# Fitting a nanobody to a helical viral protein

Helices offer a binder an awkward surface: their backbone hydrogen bonds are mostly satisfied already, and their hydrophobic side chains lie among polar ones that need partners when buried. A nanobody faces this problem on the coil containing protein from unclassified Caudoviricetes.

Target: MATLFIHAVIETQTKLEALHGLVTAFKMPKELGAAIGEASTRCKQLEDSIRRDSRLEAQLNIDEFKSYAQEALIITVNLGEPTIGNLLDRIFNEMNNDI

Starting nanobody: EVQLQASGGGLVQAGGSLRLSCAASGRTSWIFAMAWFRQAPGKEREFVTAIRWFRGYTSYTDSVKGRFTISRDNAKNTVYLEMNSLKPEDTAVYYCATDFKIRGYLASEPSDYSYWGQGTQVTVSS

Predicted starting complex, target first:
């Protein structure tokens, strides 16, 4: 896995941490904050897996990230929150742009 | 960059069954969904079914519900389309496609899918 990919993972994680803080501060529903937080945790675990050169672990973390990202996107639709939904859509899809 | 290889088409009598395969290779880690589309002569490509790459959530067009089943094999990066109770109107070239965008839904428009296989012919005779 390339060093440039790790940088994209770190950037995504950093943005998700910031957004998690904003969602919490604006007292949005807990399930949205939880999904964002879990996606952020999977970014941390993905970075760790890449550094250990563990392909299986990395793929599991990518799959879990996708699951929590999708959950968060669904929640924003159900809340009628297109501004947050659009921001999450952009953040969640940053790591797959290099394909 | 992902390459898709569709296979398993053929000629079958009405009421028969076929199993299509679509093997993905290349940069497969970020696949969000894979789908089957079909195109009959003189018609536009139409959605048949899709599967989320992880945890198997599926969507089907109404005309194939109960007859077709999509599934995946994570270890082989392959999706399958089990087609039962085939009808002459199922005759088409079947294409597999991949969607890399994380979405809250499974996309059903051809324009939403980034990479396409070459297709495999399914012919259902009366």
């Amino acid at each position: 896995m390339a060093t440039l990919f790790i940088h994209a993972v770190i950037e995504t994680q950093t943005k998700l941490e910031a957004l998690h803080g904003l969602v919490t501060a604006f007292k949005m529903p807990k399930e949205l904050g939880a999904a964002i937080g879990e996606a952020s945790t999977r970014c941390k675990q993905l970075e760790d897996s890449i550094r250990r050169d563990s392909r299986l672990e990395a793929q599991l973390n990518i799959d879990e990230f996708k699951s929590y990202a999708q959950e968060a996107l669904i929640i924003t639709v159900n809340l009628g929150e297109p501004t947050i939904g659009n921001l999450l859509d952009r953040i969640f899809n940053e790591m797959n742009n290099d394909i | 960059e992902v390459q898709l290889q569709a296979s398993g088409g053929g000629l079958v009598q009405a009421g028969g069954s076929l199993r299509l395969s679509c093997a993905a290779s290349g940069r497969t880690s970020w696949i969000f969904a894979m789908a089957w589309f079909r195109q009959a002569p003189g018609k536009e490509r139409e959605f048949v079914t899709a599967i989320r790459w992880f945890r198997g959530y599926t969507s089907y067009t109404d005309s194939v519900k109960g007859r077709f089943t999509i599934s995946r094999d994570n270890a082989k990066n392959t999706v399958y389309l089990e087609m039962n109770s085939l009808k002459p109107e199922d005759t088409a070239v079947y294409y597999c496609a991949t969607d890399f965008k994380i979405r809250g839904y499974l996309a059903s428009e051809p324009s939403d899918y980034s990479y396409w296989g070459q297709g495999t012919q399914v012919t259902v005779s009366s």

All structures and binding changes here come from a computer model's assessment of each variant, not from measurement. Numbering is sequential along each chain rather than by an antibody scheme. Each round makes substitutions in the template, the best nanobody so far.

## Round 1: R52S/R103K

Binder Arg52 (CDR2) and the backbone of Arg103 (CDR3) both hydrogen-bond to target Gln70. What do serine and lysine do there?

Prediction: Much lower affinity, with no reliable pose. Either substitution could be responsible.

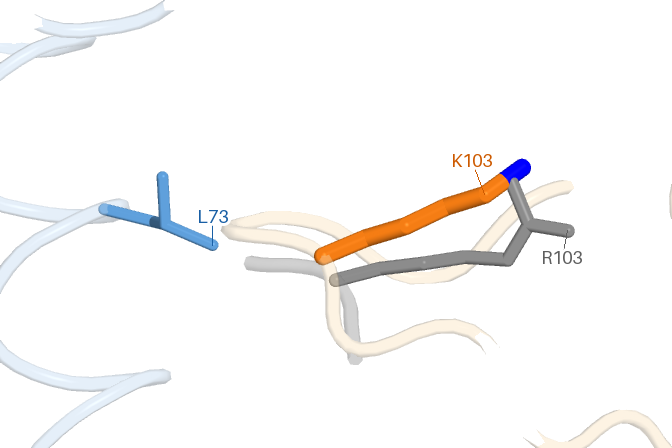
R103K near target Leu73, with the old side chain gray, the new one orange and target residues blue. Here and below, any dashes link polar atoms that lie close in one sampled model; a bond that most other predictions lack is treated as absent in the text.

## Round 2: S29V/R103Y

Binder Ser29 (CDR1) hydrogen-bonds to target Gln59 and Lys66. What if it becomes valine while Arg103 becomes tyrosine?

Prediction: The pair is predicted to diminish binding greatly. The nanobody finds no settled position, so contacts cannot explain why.

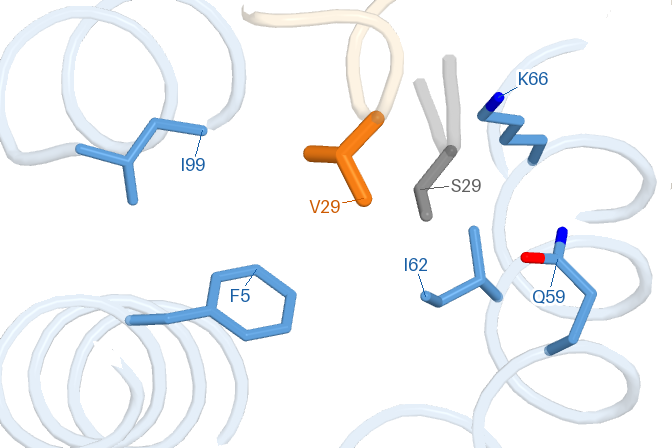
S29V with target Phe5, Gln59, Ile62 and Lys66.

## Round 3: R52Y/K101S/R103Y

Binder Lys101 (CDR3) forms a salt bridge with target Asp89. How does serine fare, with tyrosines replacing both arginines at target Gln70?

Prediction: Affinity is expected to fall steeply, and the pose is uncertain. Losing the salt bridge may contribute.

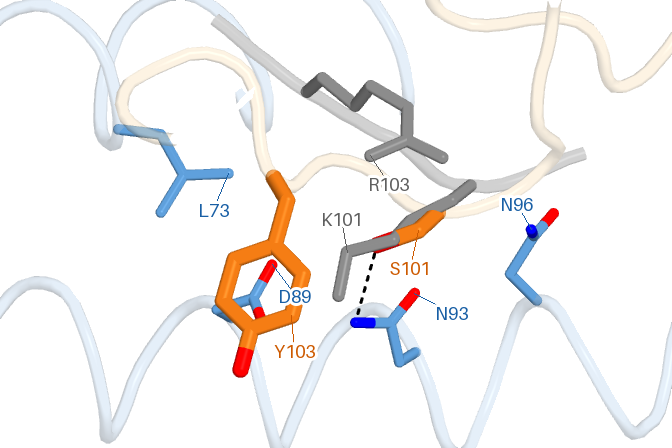
R103Y/K101S with target Leu73, Asp89, Asn93 and Asn96.

## Round 4: R52K/G104D/Y115I

In CDR3, Gly104 grazes target Gln70, Leu73 and Ile74, while binder Tyr115 has no lasting contact. What follows from aspartate and isoleucine there, plus lysine at 52?

Prediction: Far lower affinity, without a dependable pose. Aspartate's charge may suit its hydrophobic neighbors poorly.

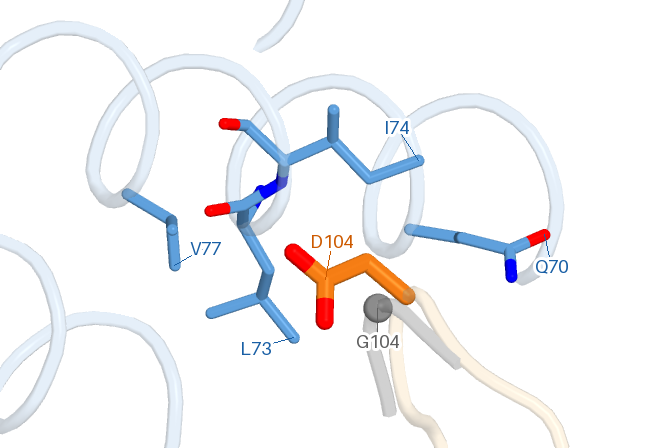
G104D overlaid on the template's pose, with target Gln70, Leu73, Ile74 and Val77.

## Round 5: S29F/F32N

In CDR1, Ser29 bonds to target Gln59, and Phe32 rests against target Gln70. What if they become phenylalanine and asparagine?

Prediction: Modelled binding weakens sharply. No trustworthy pose emerges to separate the two effects.

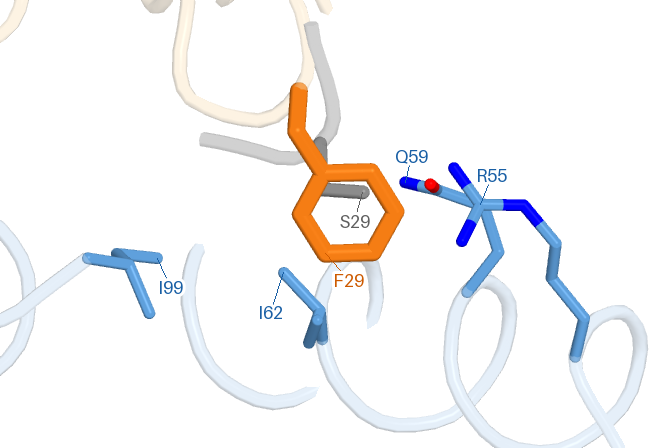
S29F with target Arg55, Gln59, Ile62 and Ile99.

## Round 6: F32W/F54W/R103T

Binder Phe54 (CDR2) lies against target Asp63, Lys66 and Ser67. What happens when it and Phe32 become tryptophans, and Arg103 becomes threonine?

Prediction: Computed affinity is much lower, and placement is unresolved. Crowding by the larger rings is one possibility.

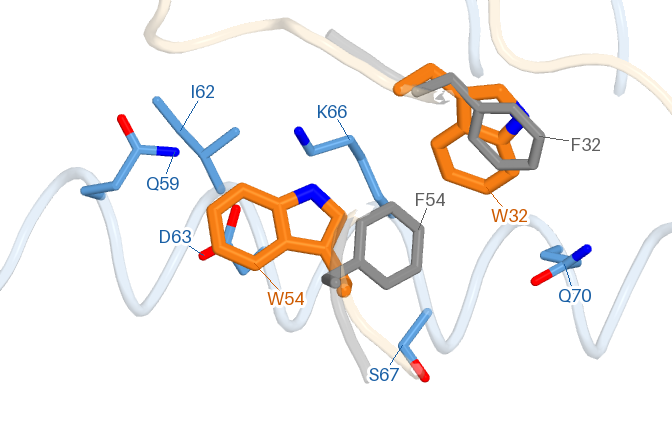
F54W/F32W overlaid on the template's pose, with target Asp63, Lys66, Ser67 and Gln70.

## Round 7: R52Y/R55G/G104P

Binder Arg55 (CDR2) forms a salt bridge with target Glu64 and a hydrogen bond with Ser67. What if it becomes glycine, with tyrosine replacing Arg52 and proline the lightly engaged Gly104?

Prediction: The trio is predicted to boost binding and becomes the template. Tyr52 keeps the bond and packing with target Gln70, Gly55 loses contact, and Pro104 settles against target Leu73, Ile74 and Val77. Proline plausibly covers this hydrophobic patch while stiffening the loop, though its contribution is not isolated.

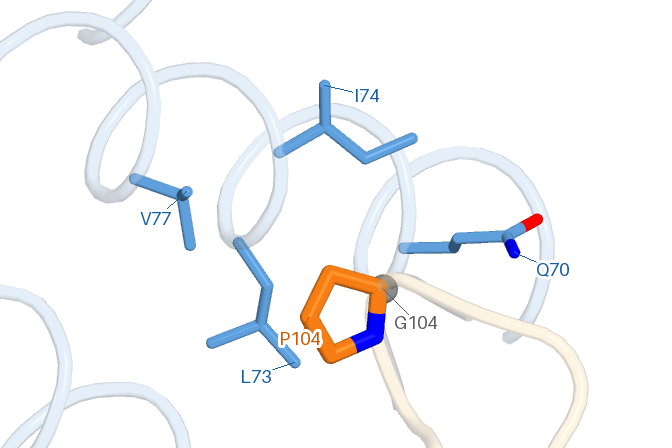
G104P with target Gln70, Leu73, Ile74 and Val77.

## Round 8: Y52S/K101N/P104F

Binder Tyr52, Lys101 and Pro104 meet target Gln70, Asp89 and the Leu73 patch, respectively. How do serine, asparagine and phenylalanine compare?

Prediction: Far lower affinity, with no clear pose, perhaps because three contact points change at once.

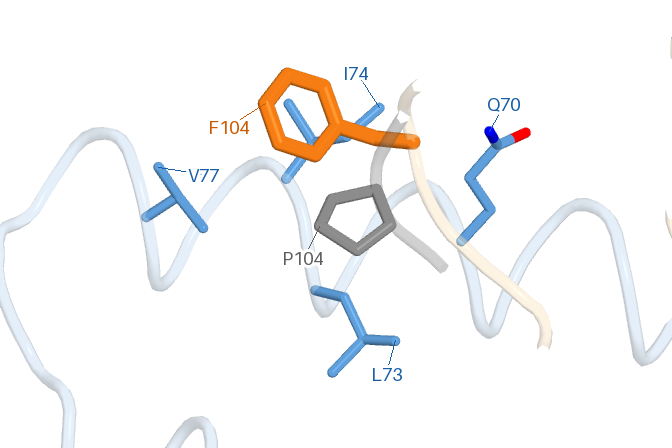
P104F overlaid on the template's pose, with target Gln70, Leu73, Ile74 and Val77.

## Round 9: S29F/Y57R/K101R

Binder Ser29 bonds to target Gln59, Tyr57 (CDR2) has no stable partner, and Lys101 pairs with target Asp89. What do phenylalanine and two arginines bring?

Prediction: Higher affinity, making this the template. Phe29 contacts target Phe5, Ala58, Gln59 and Ile62, while Arg101 keeps the salt bridge. Binder Arg57 brushes target Gln70, and binder Arg27 gains a bond to target Asn96's backbone. Burying the new ring may help, which would point to F32N or the older template as round 5's problem.

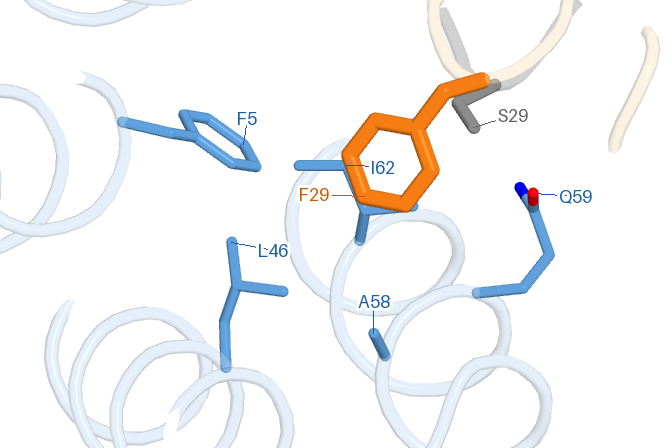
S29F with target Phe5, Leu46, Ala58, Gln59 and Ile62.

## Round 10: F32N/R101Y

Binder Phe32 now only skims target Gln70, while Arg101 pairs with target Asp89. What if they become asparagine and tyrosine?

Prediction: Expected affinity drops sharply. Asn32 meets target Lys66, Tyr101 hydrogen-bonds to target Asp89, and Tyr52 loses its bond to target Gln70. Giving up the charge pair may matter, although F32N also featured in round 5.

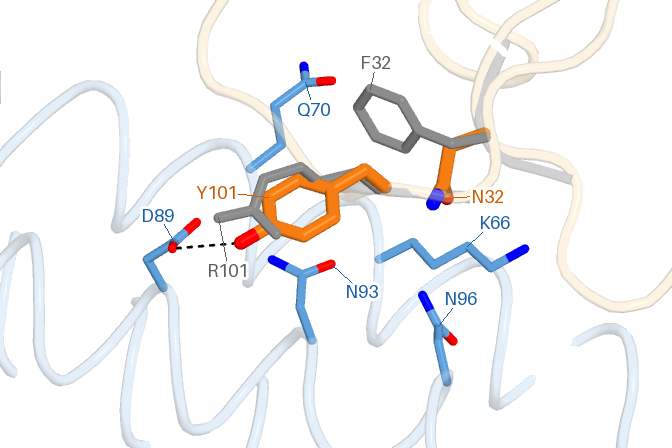
R101Y/F32N with target Lys66, Gln70, Asp89 and Asn93.

## Round 11: F54V/F100Q

Binder Phe54 touches target Lys66, Ser67 and Gln70, and Phe100 (CDR3) leans on target Asn96. What comes of trading these rings for valine and glutamine?

Prediction: Computed affinity is higher, and this variant becomes the template. Val54 contacts target Asp63, Gln100 retains a backbone bond to target Asn96, and Arg101 gains packing against target Asn93. Binder Arg27 and Arg103 lose hydrogen bonds, however, so contacts do not clearly explain the gain.

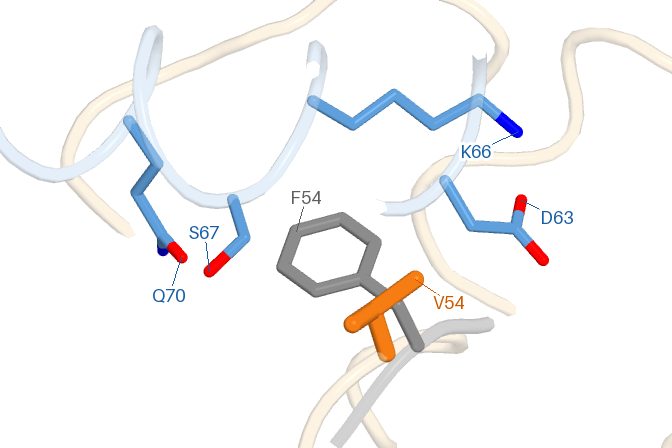
F54V with target Asp63, Lys66, Ser67 and Gln70.

## Round 12: I31S/R101K/S114R

The backbone of Ile31 (CDR1) bonds to target Lys66, Arg101 engages target Asp89, Asn93 and Ile99, and Ser114 (CDR3) grazes that Ile99. How do serine, lysine and arginine fare?

Prediction: Lower affinity. The backbone bond and salt bridge survive, but Lys101 lacks arginine's packing, a possible cause. Arg114 finds no lasting partner.

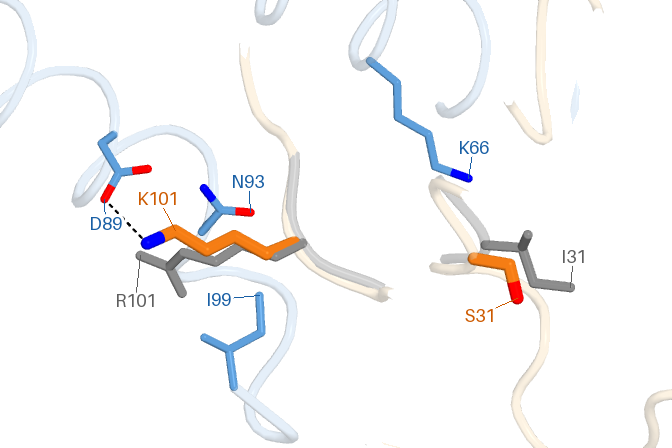
R101K/I31S with target Lys66, Asp89, Asn93 and Ile99.

## Round 13: Y52I/V54P/Y115R

Binder Tyr52 bonds to target Gln70, Val54 touches target Asp63, and Tyr115 skims target Asp98. What do isoleucine, proline and arginine change?

Prediction: They are predicted to diminish binding greatly. Ile52 scarcely reaches Gln70, Pro54 shifts to target Lys66 and Ser67, and Arg115 is unengaged. Losing tyrosine's hydrogen bond and packing probably contributes.

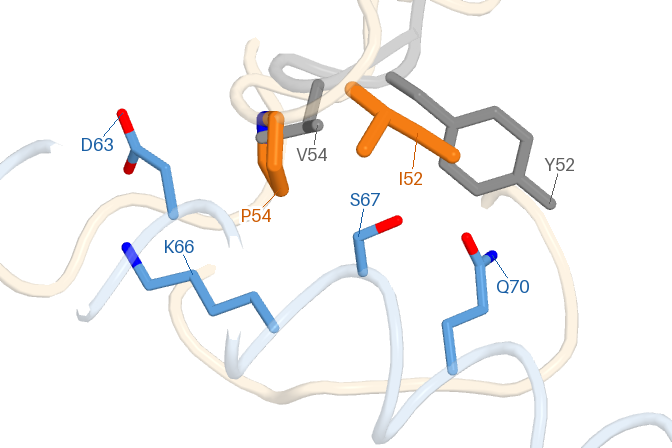
V54P/Y52I with target Asp63, Lys66, Ser67 and Gln70.

## Round 14: R57H/P104M

Binder Arg57 now hydrogen-bonds to target Gln70, and Pro104 covers the target's Leu73 patch. What about histidine and methionine?

Prediction: Modelled affinity is much lower. Met104 covers the same patch, but His57 disengages, and binder Phe32 and Ile102 lose packing against Gln70. A looser hold on Gln70 or a more flexible loop could be responsible.

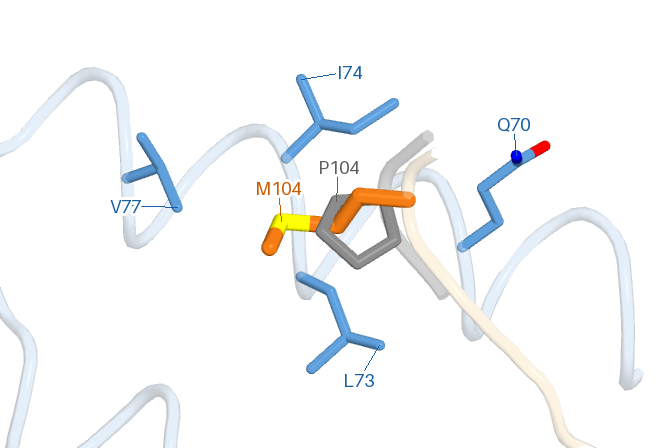
P104M with target Gln70, Leu73, Ile74 and Val77.

## Round 15: Y52F/I102D

Binder Ile102 (CDR3) nestles among target Phe65, Lys66, Ala69, Gln70 and Phe92. What if it becomes aspartate while Tyr52, bonded to Gln70, loses its hydroxyl?

Prediction: Far lower affinity, with no credible pose. Burying a charge among hydrophobic groups is probably costly, and the missing hydroxyl may add to that.

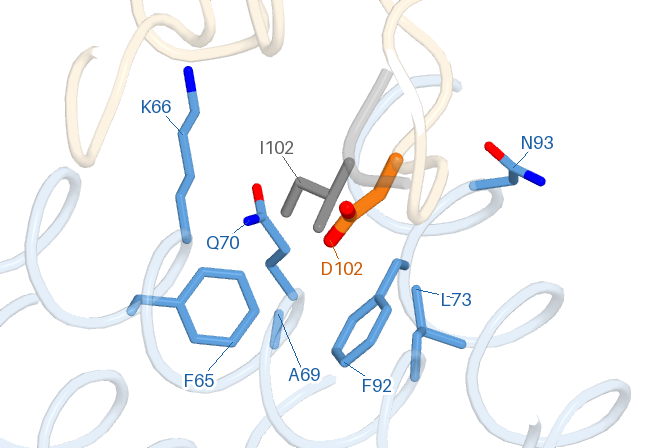
I102D with target Phe65, Lys66, Ala69 and Phe92.

## Round 16: W30V/F32N/R101W

Binder Trp30 (CDR1) lies against target Phe5, Ile62, Met95 and Asn96. How does valine fare, with asparagine replacing Phe32 and tryptophan the salt-bridging Arg101?

Prediction: Binding is expected to weaken greatly, and no pose is dependable. Lost aromatic packing and lost charge are both plausible causes.

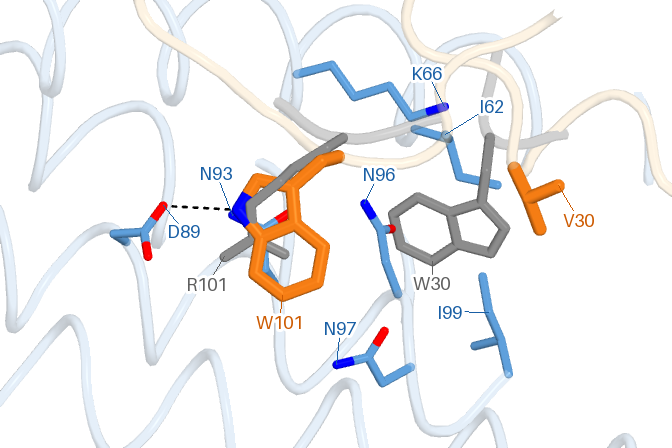
W30V/R101W with target Ile62, Lys66, Asp89 and Asn96.

## Round 17: R101H/S114D

Binder Arg101 pairs with target Asp89, and Ser114 brushes target Ile99. What follows from histidine and aspartate?

Prediction: Computed affinity is lower. His101 hydrogen-bonds to target Asp89 and Asn93, Asp114 has no stable contact, and binder Phe29 and Ile102 shed some of their earlier contacts. Hydrogen bonds may not make up for the salt bridge.

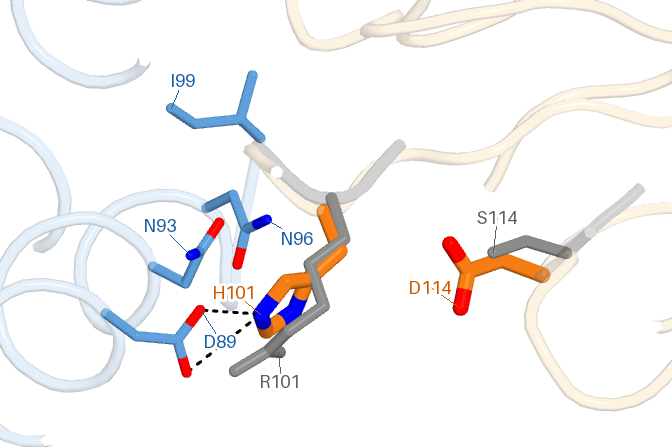
R101H/S114D with target Asp89, Asn93, Asn96 and Ile99.

## Round 18: I31L/F32W/I102T

Binder Ile31, Phe32 and Ile102 meet target Lys66, Gln70 and the Phe65–Phe92 pair, respectively. How do leucine, tryptophan and threonine compare?

Prediction: Much lower affinity, with uncertain placement. Threonine may be too small and polar for position 102, consistent with round 15.

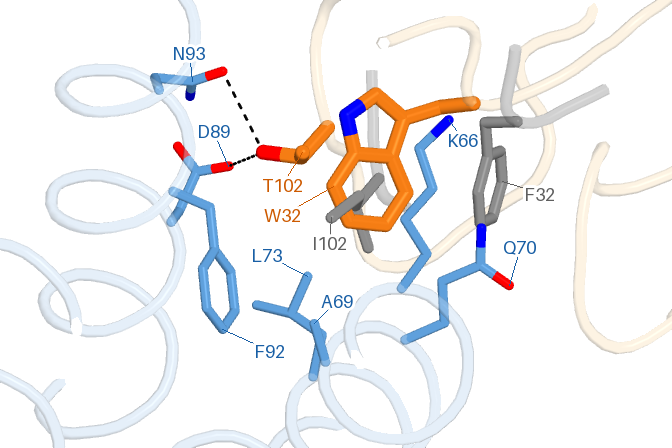
I102T/F32W with target Lys66, Ala69, Gln70 and Phe92.

## Round 19: R57H/R103K

Binder Arg57 bonds to target Gln70, whereas Arg103 only grazes target Gln70 and Leu73. What do histidine and lysine do?

Prediction: The pair is predicted to diminish binding sharply. Lys103 keeps the same light contacts, while His57 loses the bond. Together with round 14, this casts suspicion on R57H without isolating it.

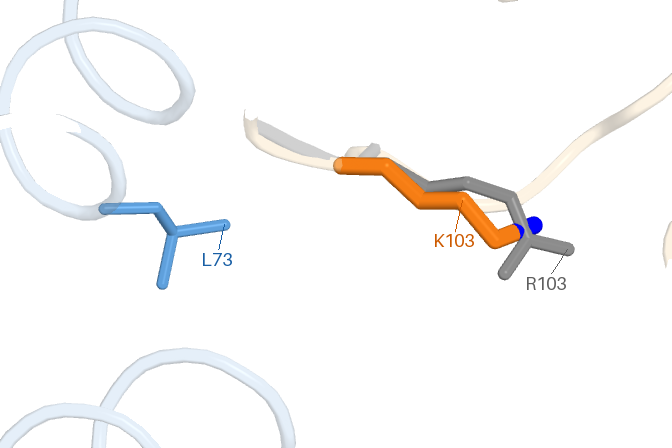
R103K beside target Leu73.

## The resulting design: S29F/R52Y/F54V/R55G/Y57R/F100Q/K101R/G104P

The best design is the round 11 template, which also carries the substitutions of rounds 7 and 9. Its modelled interface is confident, and its predicted affinity is far higher than the starting nanobody's.

Final nanobody: EVQLQASGGGLVQAGGSLRLSCAASGRTFWIFAMAWFRQAPGKEREFVTAIYWVGGRTSYTDSVKGRFTISRDNAKNTVYLEMNSLKPEDTAVYYCATDQRIRPYLASEPSDYSYWGQGTQVTVSS

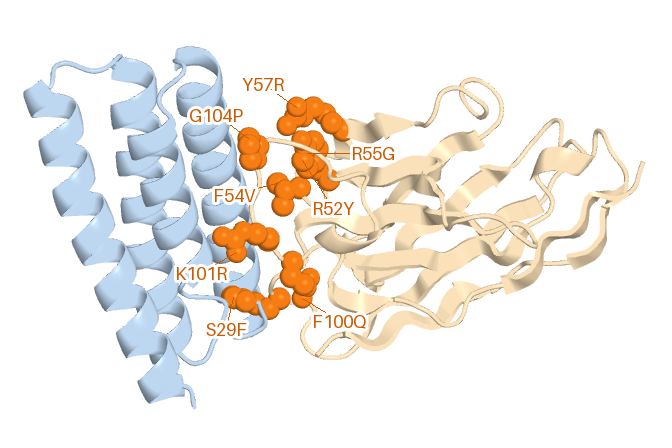
The final complex, with the target pale blue, the binder pale orange and side chains that differ from the start as orange spheres.

## What this target wants

The predictions favor hydrophobic binder side chains at three places: aromatic Phe29 and Trp30 against target Phe5 and Ile62, Ile102 against target Phe65 and Phe92, and compact Pro104 against target Leu73, Ile74 and Val77. They also favor polar partners, with Tyr52 and Arg57 hydrogen-bonding to target Gln70 and Arg101 pairing with target Asp89. Binder positions 54 and 100 need no aromatic ring.

Substitutions always come in groups here, so single-position lessons remain inferences. The predictions argue against polar residues at 102, loss of positive charge at 101, histidine at 57 and small side chains at 52. Every variant replacing binder Phe32 or Arg103 also has much lower predicted affinity, although their modest contacts do not explain why.